User: The residue that stands out at this site is a phenylalanine, the only one in the loops the binder faces, with small polar neighbours beside it. The target is flavodoxin from Nitrososphaerota; the binder is a 66-residue minibinder. These are the starting sequences.
Target: MTIGLYFGTQTGKTETVCGIIKEQLGDAVANAKDVTESDLADFAGFDGLICGIPTWNTGAEELRSGTAWDDLLEKIGALDLKGKPVAVFGLGDSVGYGQDYVDAMEELHRYFEKAGAKMVGYVSLDGYENFTSSRCLIPHLNEITPPEDGEKFCGLPVDEDSENDRTQERVENWCAQLKKEMGI
Starting binder: MSEKEKKEKKKEKKKKKFLRDIYRILFKFADWLLENRGLKEYLEKYKELKEFIKENEDKIYEAFSV

Predicted starting complex, target first:
């Protein structure tokens, strides 16, 4: 069993978070790979995927990351990932951009979901007190079946700008959750 | 945590929950505009409305929270 680990980044912060994930999950995950170096045909060959995406074009209606992920979204949505567990994490600034917090993460989630992936790695709002709103919140207004535990982020928000002291703990807890959700 | 700090934290959570609901509606409205070709031209007006709401969050909360 091997989980693919991919990131897009402009400043290297997303890659740094991948390092923590690799430490926590060990041999269960492949070495982190910059999505600029990826071949999307490889995605189907992993037993699951963990993908990290920063938000640099905050508040945009589309193409919110400002990284190489933006050029890949349509292609990802056209993949056949039916039933494959996929988890996403996103970097953002909960204080500076708290109304559209980590909104590129929602975009990546949506395209993996369109590909048929089994989305996992949803995160409780507990301990996220600085942001105001996010496109990543599930359920949305018109959700028919709300989550049993109330609202959740559709992946792990990471804030290296305003909450950097929380990153290690957040990633550790998330990886423990993913071990259960991904069968690691 | 003091009784005063506890009350202030509760008030802030209520305000953020209220604002979060407003932004959810705005996000769905933007999605609707984007998904319909005849409506994409209104995205600029949506952005103006969203910016107005961001600049007036306290006033809006006070007007609707009674």
């Amino acid at each position: 069993m091997t989980i693919g680990l991919y990131f897009g980044t402009q400043t290297g912060k997303t890659e740094t978070v991948c390092g923590i994930i690799k430490e926590q999950l060990g041999d269960a995950v492949a070495n982190a790979k910059d999505v600029t170096e990826s071949d999307l045909a490889d995605f189907a060959g992993f037993d699951g995927l963990i993908c990290g995406i920063p938000t640099w074009n905050t508040g945009a209606e589309e193409l919110r990351s400002g990284t190489a992920w933006d050029d890949l979204l349509e292609k990802i949505g056209a993949l056949d990932l039916k039933g494959k567990p996929v988890a996403v994490f996103g970097l953002g600034d909960s204080v500076g951009y708290g109304q559209d917090y980590v909104d590129a993460m929602e975009e990546l989630h949506r395209y993996f979901e369109k590909a048929g992936a089994k989305m996992v790695g949803y995160v409780s709002l507990d301990g996220y007190e600085n942001f105001t709103s996010s496109r990543c919140l599930i359920p949305h207004l018109n959700e028919i079946t709300p989550p049993e535990d109330g609202e959740k982020f559709c992946g792990l928000p990471v804030d290296e700008d305003s909450e950097n002291d929380r990153t290690q703990e957040r990633v550790e807890n998330w990886c423990a959750q993913l071990k259960k959700e991904m069968g690691i | 945590m003091s009784e005063k700090e506890k009350k202030e934290k509760k008030k802030e959570k209520k305000k953020k929950k209220f604002l979060r609901d407003i932004y959810r509606i705005l996000f769905k409205f933007a999605d609707w505009l984007l998904e319909n070709r005849g409506l994409k031209e209104y995205l600029e007006k949506y952005k103006e409305l969203k910016e107005f709401i961001k600049e007036n969050e306290d006033k809006i909360y006070e007007a609707f929270s009674v």
How do the two meet?

Model: The phenylalanine is the target's F131, followed by T132, S133, S134 and R135. Two binder helices cover this stretch. On helix 1, the binder's L19, R20, Y23 and F27 lie along it, while R24 forms a salt bridge with the target's E151. On helix 2, the binder's K47 and K50 pair with the target's E61 and D100, and E57 hydrogen-bonds to Q99. Everything here, structures and binding effects alike, is computed; no laboratory measurement stands behind it.

User: Trial 1 starts from that design, the first incumbent. The edit is E to R at position 57, near the end of helix 2. What happens?

Model: It is predicted to impair binding by a large margin, so the incumbent stays. The binder's E57 hydrogen-bonds to the target's Q99. With R57, the model no longer gives a placement worth trusting, so no new contact can be read. The edit swaps a negative side chain for a longer, positive one, and that reversal probably doesn't suit this spot.

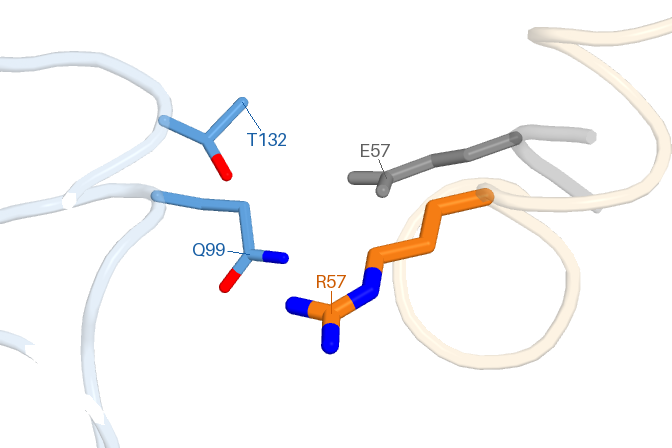
E to R at position 57, old side chain gray and new one orange, laid onto the earlier design's pose, with the target's Q99 and T132 in blue. Dashes in these pictures mark polar contacts in a single prediction; the discussion ignores those that don't recur across predictions.

User: Trial 2 makes three edits to the same incumbent: K to R at position 9 on helix 1, and Y to F at 46 and E to Y at 57 on helix 2. How do they fare together?

Model: The modelled interaction gets much weaker, and none of the three is kept. Before, the binder's K9 pairs with the target's E129, Y46 lightly brushes E61 and R135, and E57 holds Q99. Afterwards the complex has no reliable arrangement. K to R keeps the positive charge, whereas E to Y removes a negative one, so position 57 is a reasonable suspect, though this trial can't isolate it.

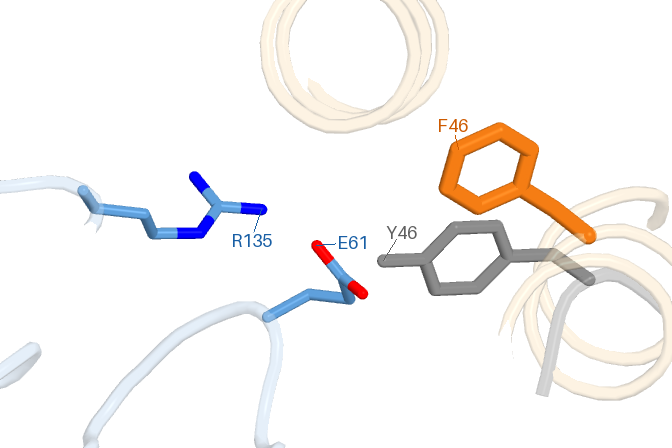
Y to F at position 46, with the target's E61 and R135.

User: Trial 3 returns to position 57 alone, with E to S. Does a small polar side chain serve there?

Model: It is predicted to impair binding, plainly rather than drastically, and the incumbent stands. Serine is polar, but it is shorter than glutamate and has no charge. The likely cost is the lost reach towards the target's Q99, although the variant's own contacts are too uncertain to confirm this.

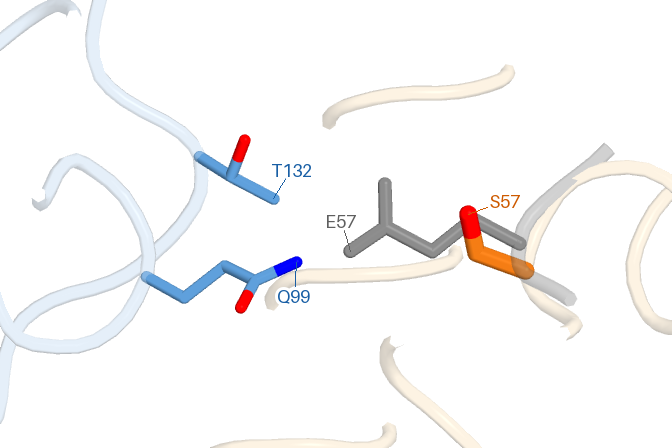
E to S at position 57, with the target's Q99 and T132.

User: Trial 4 edits L to M at position 43, on helix 2. Both side chains are hydrophobic. What is the effect?

Model: A large predicted loss of binding, so L43 remains. The binder's leucine rests against the target's E61, and the methionine version yields no dependable interface. One modest contact doesn't explain a drop of this size. Methionine is more flexible than leucine, which may matter, but the cause stays open.

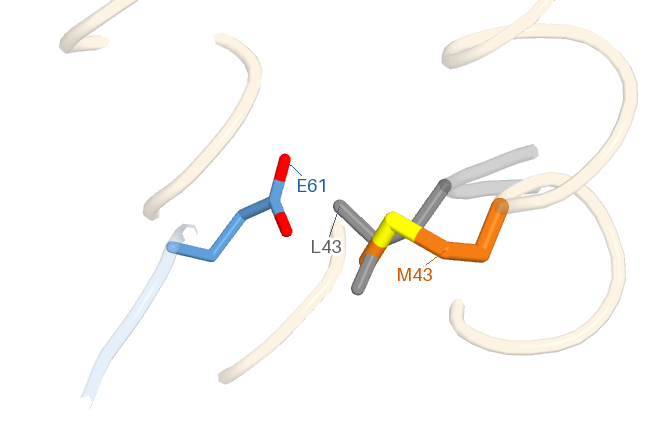
L to M at position 43, laid onto the earlier design's pose, with the target's E61.

User: Trial 5 combines K to R at position 28 on helix 1 with K to Q at 47 and E to M at 57 on helix 2. What does the set do?

Model: The set is predicted to impair binding badly, and the incumbent is unchanged. The binder's K28 only skims the target's N142, but K47 has a salt bridge with E61 and E57 a hydrogen bond with Q99. Glutamine and methionine are both uncharged, so the set probably gives up useful polar pairing on helix 2. Which edit costs most can't be told from the three together.

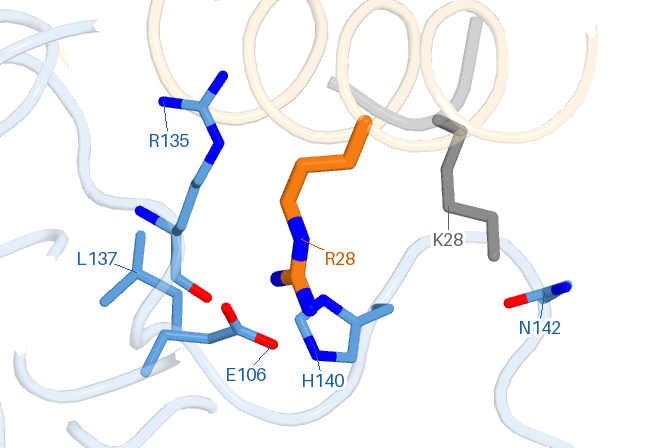
K to R at position 28, laid onto the earlier design's pose, with the target's E106, R135, L137, H140 and N142.

User: Trial 6 is a single edit, F to Y at position 27 on helix 1. What does the added hydroxyl do?

Model: It is predicted to improve binding, a plain gain, and Y27 becomes part of the new incumbent. The binder's F27 lies against the target's S134 and R135. Y27 keeps both contacts and adds hydrogen bonds to S133 and to the backbone of Q99 and S134. Tyrosine probably suits this polar stretch because it stays aromatic while offering a hydroxyl. Nearby, the binder's D31 gains a salt bridge with the target's R135, while R24 loses its hydrogen bond to the backbone of P139.

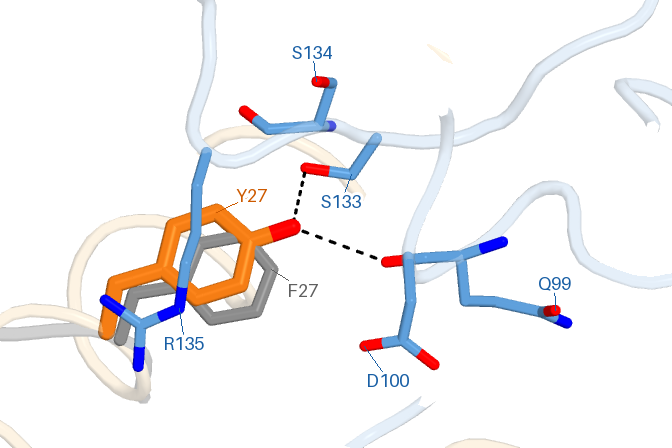
F to Y at position 27, with the target's Q99, D100, S133, S134 and R135.

User: Trial 7 builds on the Y27 incumbent with K to T at position 16 and R to L at 24, both on helix 1, and Y to I at 46 on helix 2. What changes?

Model: The modelled interaction gets far weaker, and all three edits are dropped. In the incumbent, the binder's K16 hydrogen-bonds to the backbone of the target's E129 and N130 and touches F131 and T132. R24 pairs with E151, and Y46 sits against E61. The variant's interface can't be read with confidence. Two positive charges disappear at once, a plausible cost beside the target's acids, but the edits aren't separated.

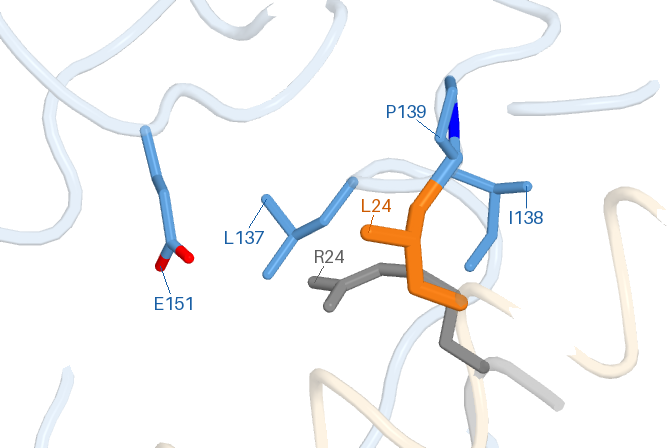
R to L at position 24, with the target's L137, I138, P139 and E151.

User: Trial 8 edits L to K at position 34, at the far end of helix 1. Is a charge useful there?

Model: Binding is predicted to be about the same, so the incumbent keeps L34. The binder's leucine only grazes the target's E61 and E62. K34 does more on paper: it forms a salt bridge with E61 and hydrogen-bonds to its backbone. It also comes near R64 and R135, and repulsion between like charges may cancel the benefit.

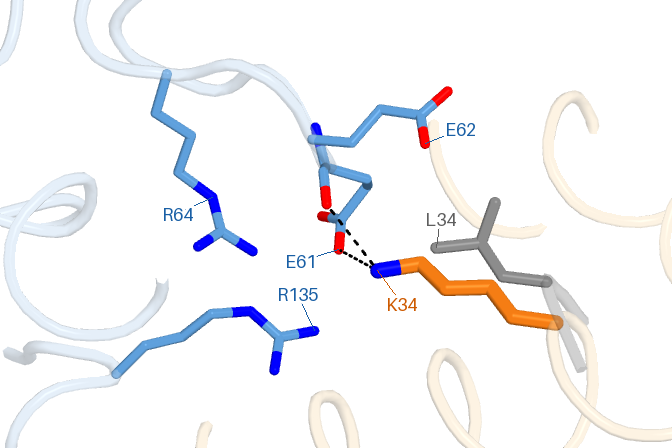
L to K at position 34, with the target's E61, E62, R64 and R135.

User: Trial 9 makes three edits on helix 1: K to L at position 13, D to P at 21 and R to Q at 24. What is the outcome?

Model: The three together are predicted to improve binding by a large margin, and all are carried forward with Y27. The binder's K13 and D21 have no steady target contact beforehand; L13 then rests on the target's E129, and P21 just reaches L141. R24 gives up its salt bridge with E151, while Q24 hydrogen-bonds to S133 and to the backbone of S134 and lies against L141. A neutral polar side chain probably fits the serines well, but no variant separates Q24's share from that of L13 or P21. The gain comes despite lost salt bridges from the binder's K50 to E61 and from K54 to D100.

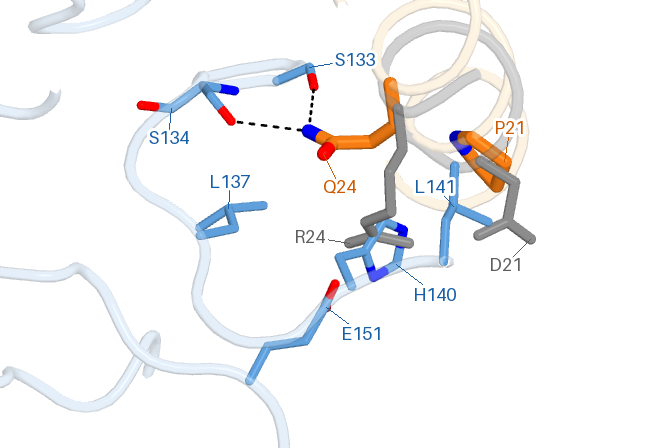
R to Q at position 24 and D to P at position 21, with the target's S133, S134, L137, H140, L141 and E151.

User: Trial 10 tests Y to R at position 27 on this new incumbent. Can arginine stand in for tyrosine?

Model: No; the edit is predicted to impair binding severely, and Y27 stays. The binder's R27 still hydrogen-bonds to the target's S133 and to the backbone of Q99, and it gains salt bridges with D100 and D103. Yet it loses the backbone hydrogen bonds at S133 and S134 and places a positive charge close to R135. That repulsion, along with the lost aromatic ring, probably outweighs the new pairs. Elsewhere, the binder's L19 lets go of T132.

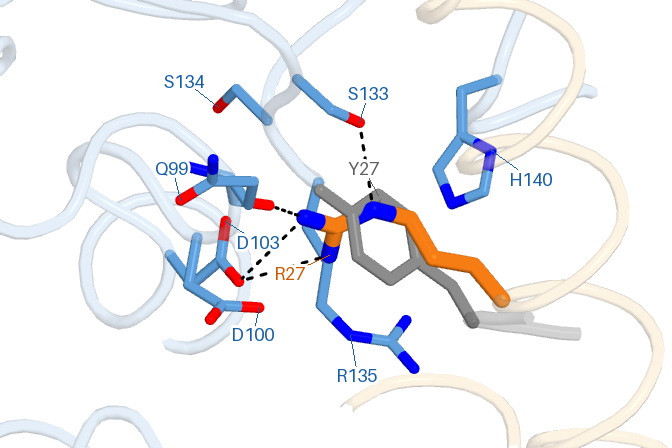
Y to R at position 27, with the target's Q99, D100, D103, S133, S134, R135 and H140.

User: Trial 11 repeats L to K at position 34, now on the improved incumbent. Is the answer different?

Model: Again there is no clear change in predicted binding, and L34 is retained. This time the binder's leucine rests against the target's E61, while K34 merely skims E62, with no salt bridge. Position 34 seems tolerant, probably because neither side chain is held firmly by the target.

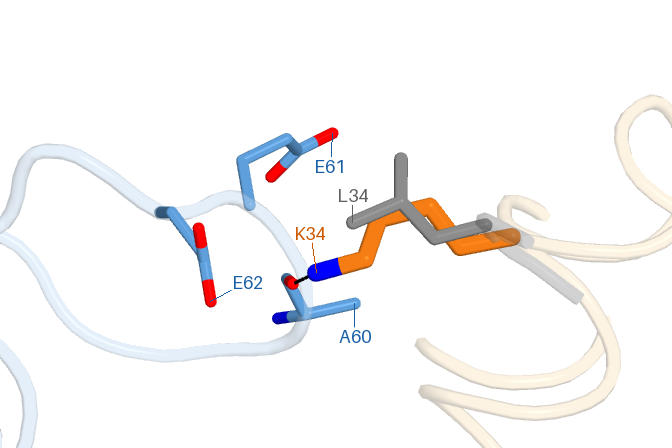
L to K at position 34, with the target's A60, E61 and E62.

User: Trial 12 brings three edits on helix 1: R to S at position 20, Y to L at 23 and L to R at 34. What do they do?

Model: The modelled interaction gets much weaker, and none is adopted. The binder's R20 touches the target's F131, S133 and L137 and hydrogen-bonds to the backbone of T132; Y23 lies on Q99, T132 and S133. The variant offers no interface to rely on. Serine is much smaller than arginine, and leucine lacks tyrosine's ring and hydroxyl, so lost coverage of the loop is a likely cause. The share of each edit is unknown.

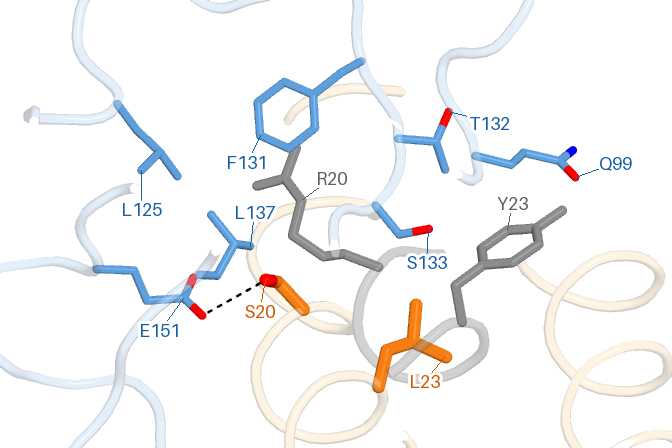
R to S at position 20 and Y to L at position 23, with the target's Q99, L125, F131, T132, S133, L137 and E151.

User: Trial 13 edits K to G at position 9, R to Y at 20 and Q to V at 24, all on helix 1. What follows?

Model: A large predicted loss, leaving the incumbent as it is. The binder's K9 sits near the like-charged R166 of the target, so it looks like the least valuable of the three. R20 and Q24 both hydrogen-bond within the loop, and valine can't replace glutamine's polar group. That may contribute, but the edits come as a bundle and the new arrangement is unclear.

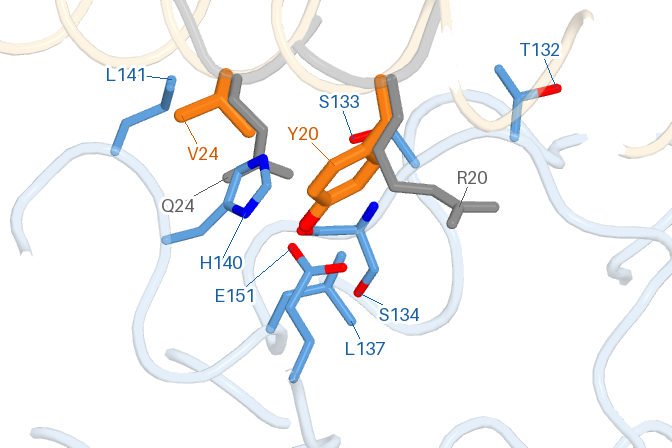
R to Y at position 20 and Q to V at position 24, laid onto the earlier design's pose, with the target's T132, S133, S134, L137, H140, L141 and E151.

User: Trial 14 combines R to V at position 20, I to N at 25 and Y to F at 27, again on helix 1. How does it compare?

Model: It is predicted to impair binding heavily, and the incumbent holds. The binder's I25 barely meets the target's L141, whereas R20 and Y27 carry several hydrogen bonds between them. Valine and phenylalanine can't make side-chain hydrogen bonds, a probable reason for the loss. No confident contacts remain to show which edit matters most.

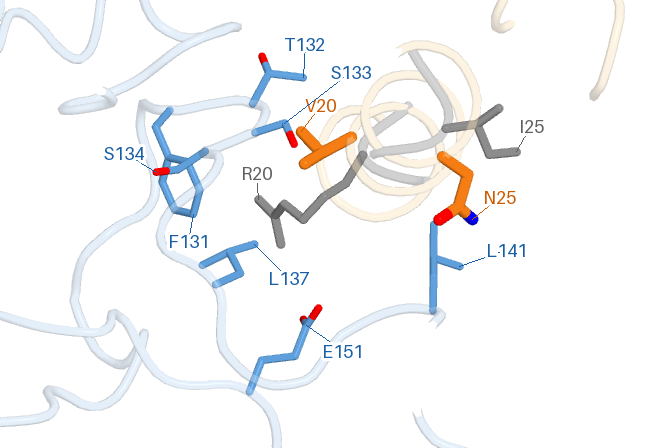
R to V at position 20 and I to N at position 25, laid onto the earlier design's pose, with the target's F131, T132, S133, S134, L137, L141 and E151.

User: Trial 15 isolates position 20 with R to Q. Is a polar but neutral side chain enough?

Model: It isn't: the predicted loss is large, and R20 stays. The binder's Q20 keeps the hydrogen bond to the backbone of the target's T132 and still touches S133 and L137. What disappears is the contact with F131. Glutamine is shorter and uncharged, so arginine's length, charge or both probably matter, though one missing contact is thin evidence for so big a drop.

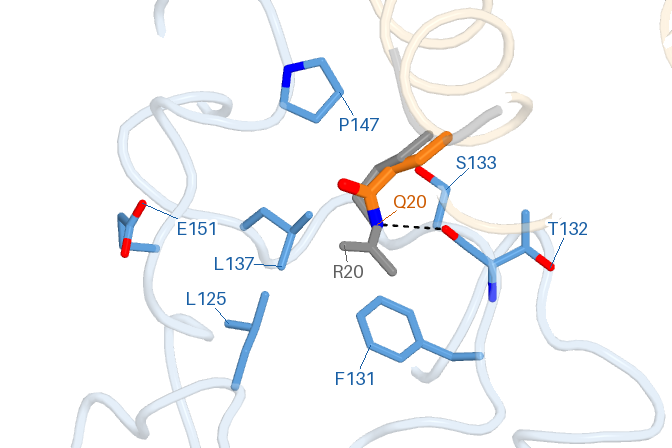
R to Q at position 20, with the target's L125, F131, T132, S133, L137, P147 and E151.

User: Trial 16 edits Q to K at position 24 and Y to F at 27 on helix 1, plus K to R at 54 on helix 2. What results?

Model: Binding is predicted to be far weaker, and the incumbent is kept. The binder's K24 forms a salt bridge with the target's E151 but loses S133, S134 and L141. F27 retains only R135, without tyrosine's hydrogen bonds. R54 lies on Q99 just as K54 does. The loss of polar contacts with the serines is the likeliest reason, shared between positions 24 and 27.

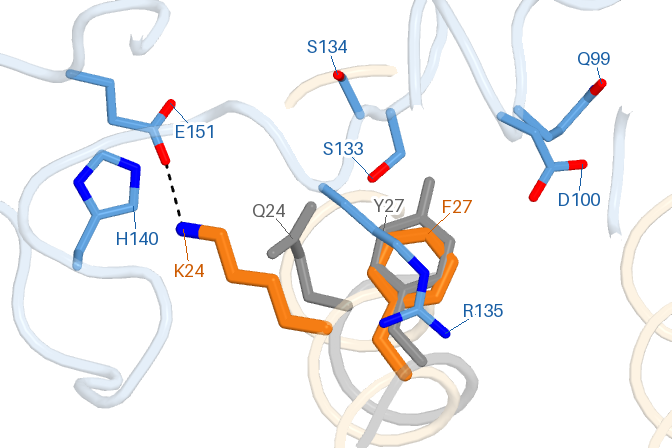
Y to F at position 27 and Q to K at position 24, with the target's Q99, D100, S133, S134, R135, H140 and E151.

User: Trial 17 edits R to M at position 20, Y to P at 27 and L to R at 34, all on helix 1. What is predicted?

Model: Binding is again strongly impaired in the prediction, and all three edits are rejected. Methionine lacks arginine's charge, and proline has neither the ring nor the hydroxyl that the binder's Y27 brings to the target's S133. Those losses probably add up, but the model gives no firm interface from which to divide the blame.

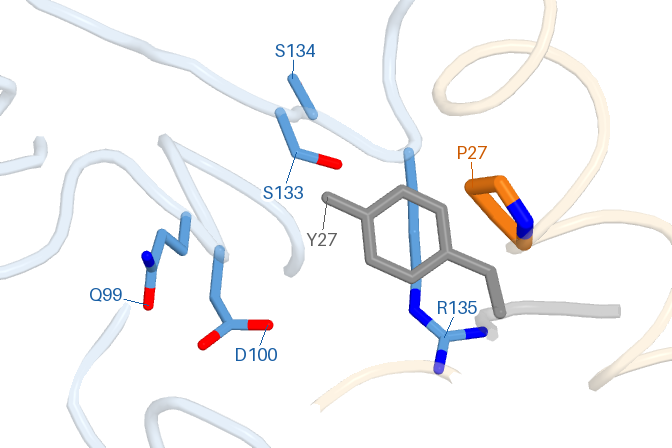
Y to P at position 27, with the target's Q99, D100, S133, S134 and R135.

User: Which design is the overall best, and what does this target want from a binder?

Model: The best is the incumbent set in trial 9, which carries L13, P21, Q24 and Y27. It is predicted to bind far better than the starting design.
Final binder: MSEKEKKEKKKELKKKKFLRPIYQILYKFADWLLENRGLKEYLEKYKELKEFIKENEDKIYEAFSV

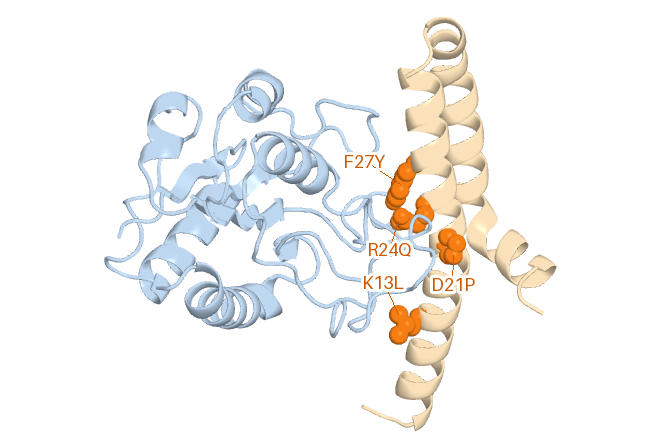
The whole final complex, target pale blue and binder pale orange, with the side chains that differ from the start as orange spheres.

The predictions favor a first helix that lays polar and aromatic side chains along the target's F131 to R135 loop. At position 27 they favor tyrosine: its ring and hydroxyl beat phenylalanine in a direct comparison, and arginine fails there alone. At position 20 they favor a long, charged arginine, since even glutamine costs a great deal. Glutamine at 24 looks well matched to S133 and S134, but it arrives alongside L13 and P21, so its own value is unproven. Y23 covers Q99, T132 and S133, and is only ever replaced in company.

On the second helix, the predictions favor keeping glutamate at 57, facing Q99; serine and arginine each fail there alone. Leucine at 43 also appears worth keeping, for reasons the contacts don't reveal. Position 34 is freer, accepting leucine or lysine equally.

What to avoid, on these predictions, is extra positive charge beside R135, and trading hydrogen bonds with the serines for a single salt bridge. A new charged pair is no guarantee of stronger predicted binding.